# Substitutions in a minibinder against a Streptosporangiales thioredoxin-like protein

The target was a thiol-disulfide isomerase or thioredoxin from Streptosporangiales.

Target sequence: MTGPTIDEIGGPRGERATLVLFSTAFCAPCRATRRVLNEVAAIVSGVAVVEVDAESRLDLVRGLDVTSTPTVLVLDGAGAIVKRASGQPRKIDVIAALGAV

Starting binder sequence: SSELEEILEEIFRLLEENSGVSPDEVADKYEEVIAKFIGLEEFKRKFEEFLKKLVERLREKDEEDDDRVLKALALFVMVYRELKRRLEERERRQ

All structures and binding outcomes described here were computed, and none was measured experimentally.

## R59Q/E64Y

R59Q/E64Y reduced predicted binding relative to the starting sequence. Binder R59, in helix 3, had formed a salt bridge with target D93, and the loop residue E64 another with target R90. Q59 retained a hydrogen bond to D93, while Y64 made no lasting contact. Losing both charge pairs probably outweighed relieving the repulsion between R59 and target R90.

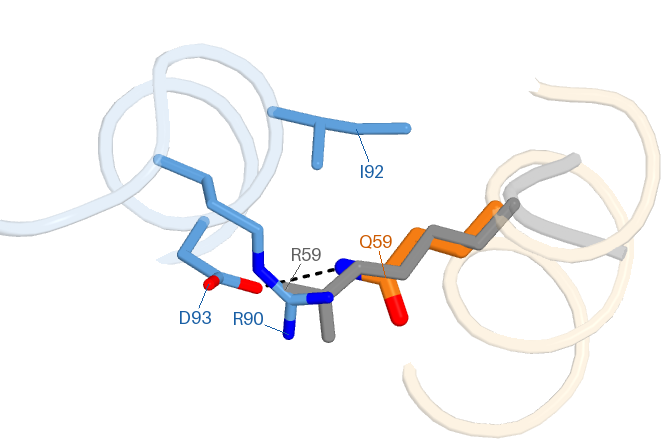
R59Q near target R90, I92 and D93, with the old side chain gray, the new one orange and target residues blue. Here and below, any dashes link polar atoms that lie close in one sampled model; the discussion ignores those that don't recur across predictions.

## L51D/R59M/L73F

For L51D/R59M/L73F, the computed verdict was a loss. In helix 4, F73 added target A96 to the leucine's contacts with I92 and I95. However, D51 in helix 3 scarcely reached A96, where leucine had packed, and M59 could not pair with target D93. The salt bridge from binder E64 also disappeared.

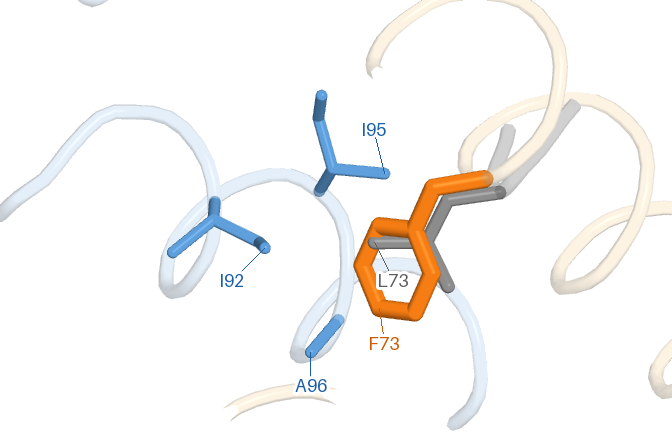
L73F beside target I92, I95 and A96.

## V55I/R59F/Y80I

V55I/R59F/Y80I was likely a major setback. Binder I55 still lay against target I92, and F59 against R90 and I92, but both salt bridges were gone. I80, in helix 4, lost the tyrosine's contact with target G99. Hydrophobic packing apparently did not compensate.

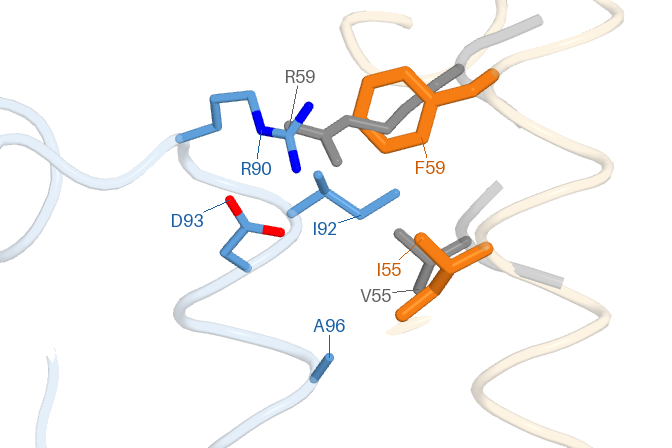
R59F and V55I with target R90, I92, D93 and A96.

## R59M/L73I

With R59M/L73I, binding would probably be compromised. M59 touched only target R90, and the β-branched I73 kept target I95 but not I92. The binder thus gave up a charge pair and part of its hydrophobic cover.

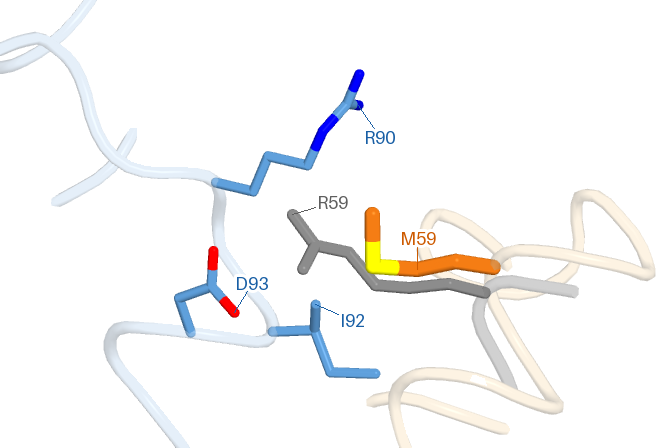
R59M near target R90, I92 and D93.

## R59M/L73Q

R59M/L73Q moved predicted binding sharply downward, and no reliable complex was obtained. It differed from the preceding variant only at binder position 73, suggesting that a polar amide suited target I92 and I95 much less than an aliphatic side chain did.

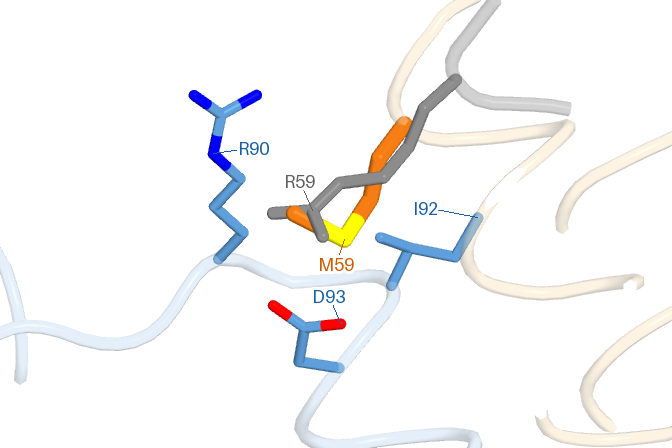
R59M, superposed on the parent's pose, with target R90, I92 and D93.

## V77A/R81H/K84L

Carrying V77A/R81H/K84L, the binder was predicted to interact far more weakly than the parent sequence. Along helix 4, A77 lost the valine's packing against target L98, and L84 could not donate the lysine's hydrogen bond to the target G99 backbone. H81 removed a like-charge approach to target R16 and bonded to the L98 backbone, seemingly an insufficient return.

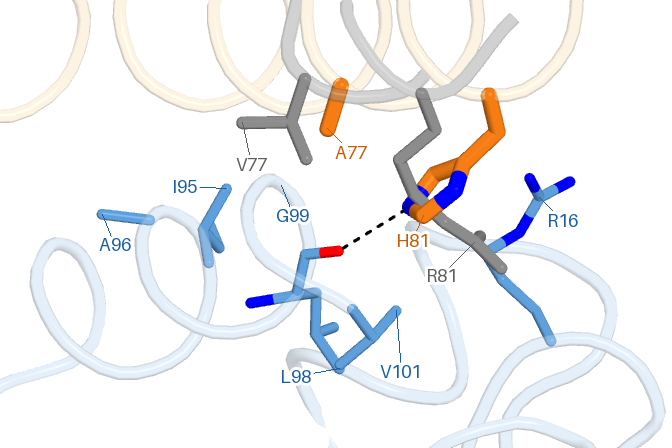
R81H and V77A with target R16, L98, G99 and V101.

## L51I/L58F/L73I

L51I/L58F/L73I greatly reduced predicted binding. Binder F58 remained on target I92, but I51 no longer reached A96 and I73 no longer reached I95. Although new contacts appeared elsewhere, the original leucines seemed to fit this surface better, so shape may have mattered as well as hydrophobicity.

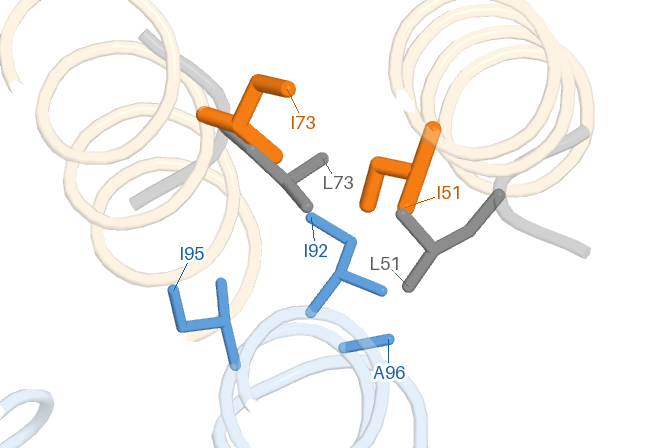
L73I and L51I with target I92, I95 and A96.

## L51R/E64Y/A74F

The computed verdict on L51R/E64Y/A74F was a heavy loss. R51 only grazed target A96, and Y64 lacked the salt bridge to target R90. Binder A74, in helix 4, had just approached target I43, V44 and I95, whereas F74 contacted R16, V44, L98 and G99. The ring may have displaced its helix, since binder V77 shifted and Y80 lost contact.

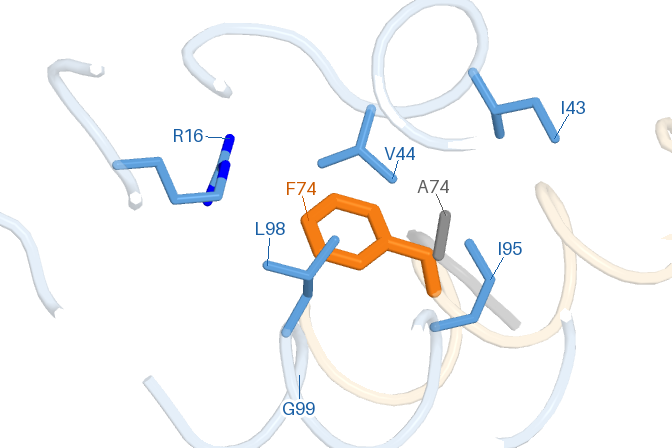
A74F among target R16, I43, V44, I95, L98 and G99.

## A74E/M78I

A74E/M78I was likely a severe setback, and its bound position could not be modelled with confidence. Both original helix 4 residues had lain at the edge of contact, close to target V44. A carboxylate beside that hydrophobic patch was a plausible cause, although M78I was not tested separately.

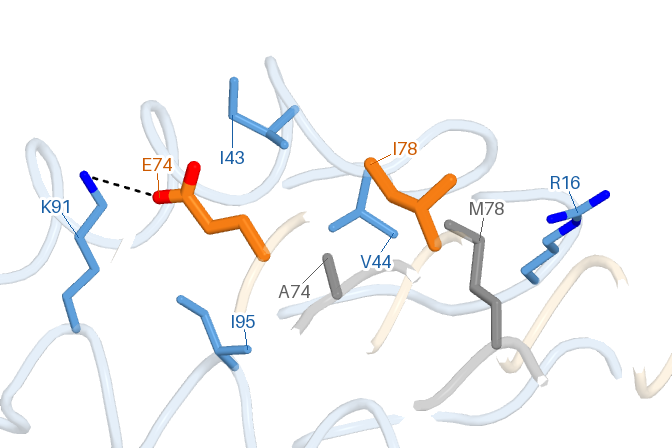
A74E and M78I with target R16, I43, V44, K91 and I95.

## E48Q/M78Q

With E48Q/M78Q, binding would probably be improved. Binder E48, in helix 3, had made no persistent contact, but Q48 hydrogen-bonded to the target G99 backbone. Q78 bonded to the side chain and backbone of target S45, where methionine had only brushed R16 and V44. Unlike the residues they replaced, both amides could donate hydrogen bonds, which may explain the gain. This variant became the parent sequence.

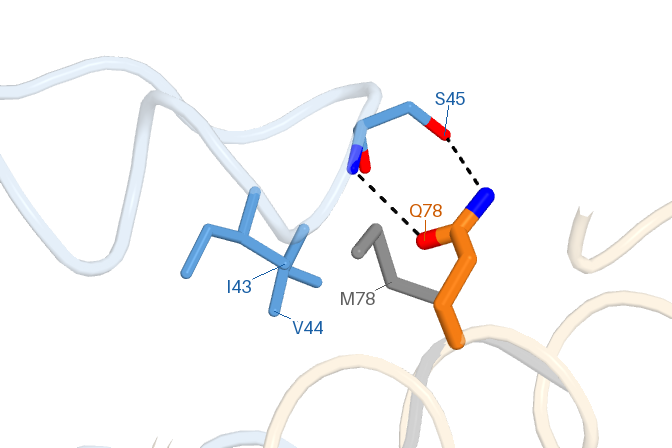
M78Q with target I43, V44 and S45, the old binder superposed on the new pose.

## E64Y/L70Y

E64Y/L70Y sent predicted binding steeply downward and left no dependable pose. Binder E64 had paired with target R90, and L70, in helix 4, had nestled against target K91, I92 and I95. The tyrosines removed a charge and may have crowded that site.

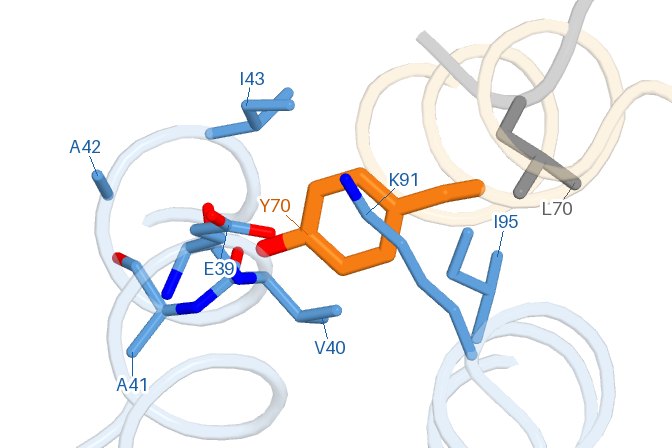
L70Y, superposed on the parent's pose, with target E39 to I43, K91 and I95.

## E56A/K61E/D62G

Carrying E56A/K61E/D62G, the binder was predicted to interact more strongly than its parent. None of these positions, in helix 3 and the following loop, held a contact before or after. Binder Q78 gained packing against target V44 while other contacts lapsed, so the interface did not explain the result. Glycine may have eased the turn out of the helix. The variant was carried forward as the parent sequence.

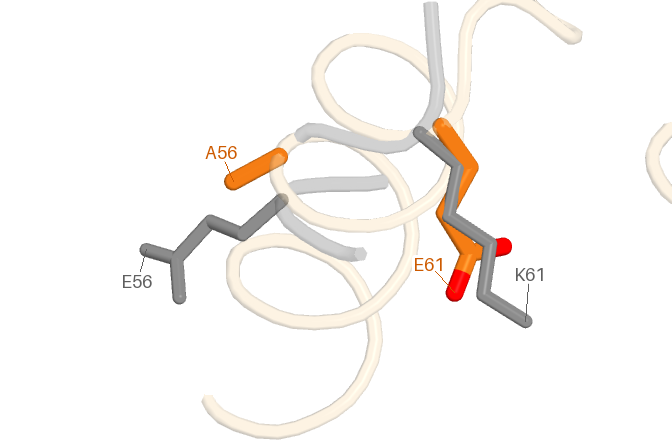
E56A and K61E, with no target residue near enough to draw.

## L40A/E42A

L40A/E42A reduced predicted binding. Both helix 3 positions lay outside the interface, yet binder K84 lost the hydrogen bond it had by then formed with the target V101 backbone. Any effect was presumably transmitted through the binder's fold.

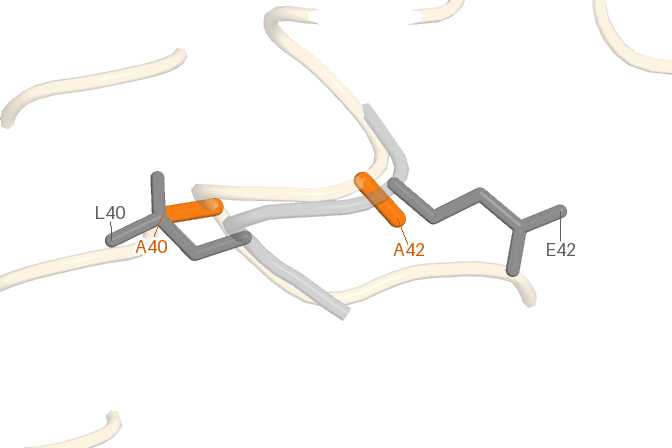
L40A and E42A, the old binder superposed on the new pose, with no target residue nearby.

## E25A/L40A/V69T

For E25A/L40A/V69T, the modelled verdict was a loss. These positions, in helices 2, 3 and 4, did not engage the target, but the bond from binder K84 to target V101 again disappeared. The recurrence pointed to the shared L40A without isolating it.

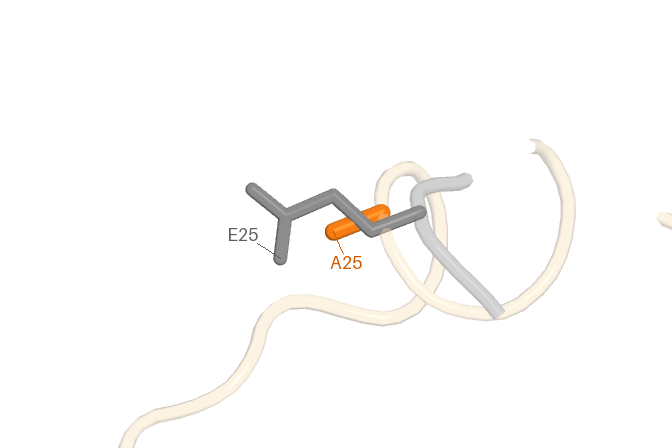
E25A, with no target residue in range.

## R59D/Q78Y

R59D/Q78Y was likely a setback. D59 formed a salt bridge with target R90, but the pairing with D93 was lost, as was that of binder E64 with R90. Y78 rested against target R16 and abandoned the glutamine's hydrogen bonds to target S45 and the I43 backbone. The new charge pair thus came at the expense of several polar contacts.

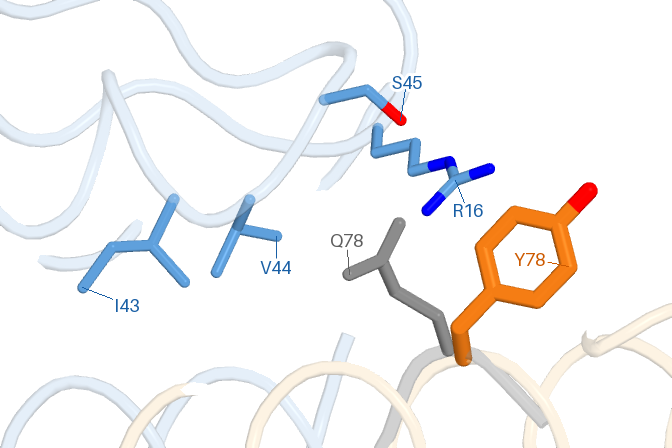
Q78Y with target R16, I43, V44 and S45.

## A74V/Y80S

With A74V/Y80S, binding would probably be badly compromised. V74 extended the alanine's contact with target I43 to V44 and I95, but binder Q78 lost its hold on V44 and S45, perhaps through crowding. Y80 had only skimmed target G99, so any cost of serine may have arisen within the binder.

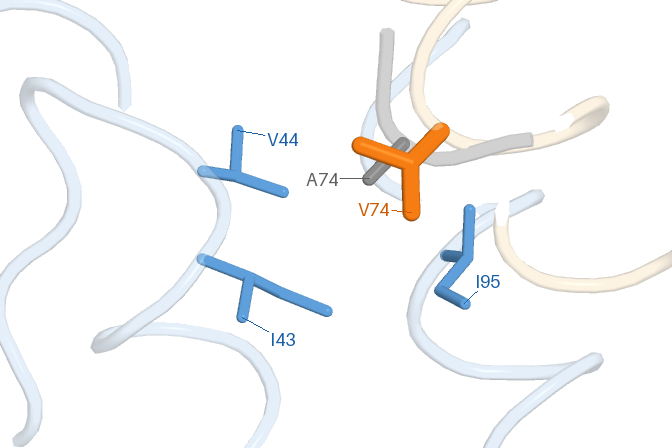
A74V with target I43, V44 and I95.

## L15A/I38A/V79A

L15A/I38A/V79A shifted predicted binding strongly downward. These residues, in helix 1, a loop and helix 4, made no stable target contacts. Nevertheless, binder E64 parted from target R90 and I92, and L73 from I92. Shortening three hydrophobic side chains may have loosened the core supporting the interface.

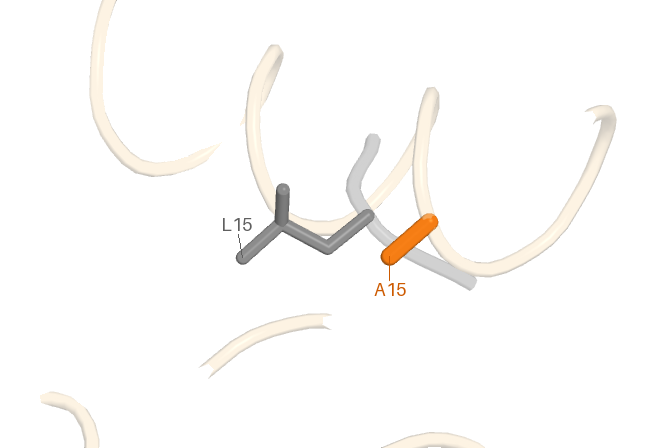
L15A, with no target residue close enough to show.

## A74M/V77I

Carrying A74M/V77I, the binder was predicted to interact much more weakly than its parent. M74 reached target V40, V44 and I95 as well as I43, and I77 added L98 to the valine's contact with G99. Binder L51, however, left target A96. The extra bulk on helix 4 may have lifted helix 3 away.

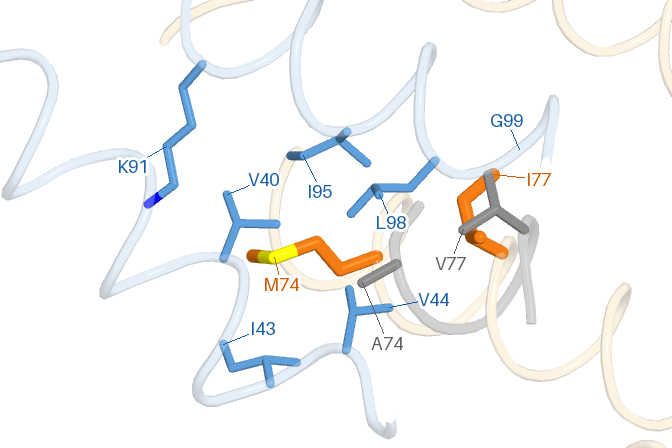
A74M and V77I with target V40, I43, V44, I95, L98 and G99.

## The resulting design

The best design combined E48Q/M78Q with E56A/K61E/D62G. It was predicted to bind far better than the starting sequence, with a confidently modelled interface.

Final binder sequence: SSELEEILEEIFRLLEENSGVSPDEVADKYEEVIAKFIGLEEFKRKFQEFLKKLVARLREEGEEDDDRVLKALALFVQVYRELKRRLEERERRQ

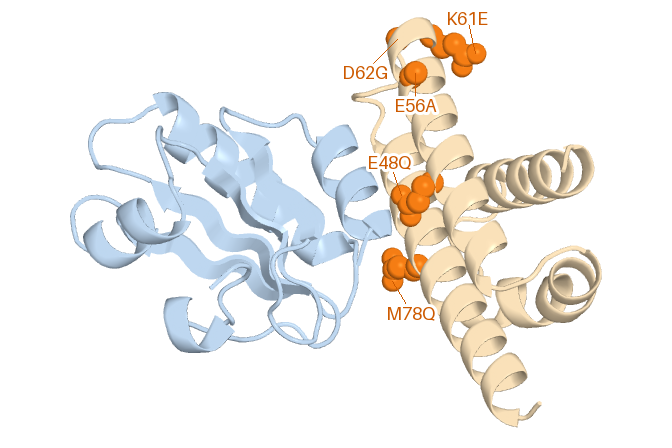
The whole complex, with the target pale blue, the binder pale orange and side chains differing from the start as orange spheres.

## What the predictions favored

The predictions favored aliphatic side chains over target I92, I95 and A96, supplied by binder L51, V55, L58, L70 and L73. Beside this patch, they favored arginine at 59 for target D93 and glutamate at 64 for target R90. At the margins, hydrogen-bond donors were preferred: Q48 for the target G99 backbone, Q78 for S45 and the I43 backbone, and K84 for the V101 backbone.

Because substitutions were always combined, preferences at single positions remained inferences. Position 74 appeared to need a small residue, since every variant enlarging it fared much worse, even with added contacts. The predictions also argued against polar or charged residues on the hydrophobic patch, replacing V77 or Y80, removing the salt bridges, and trimming hydrophobic residues that may support the binder's fold.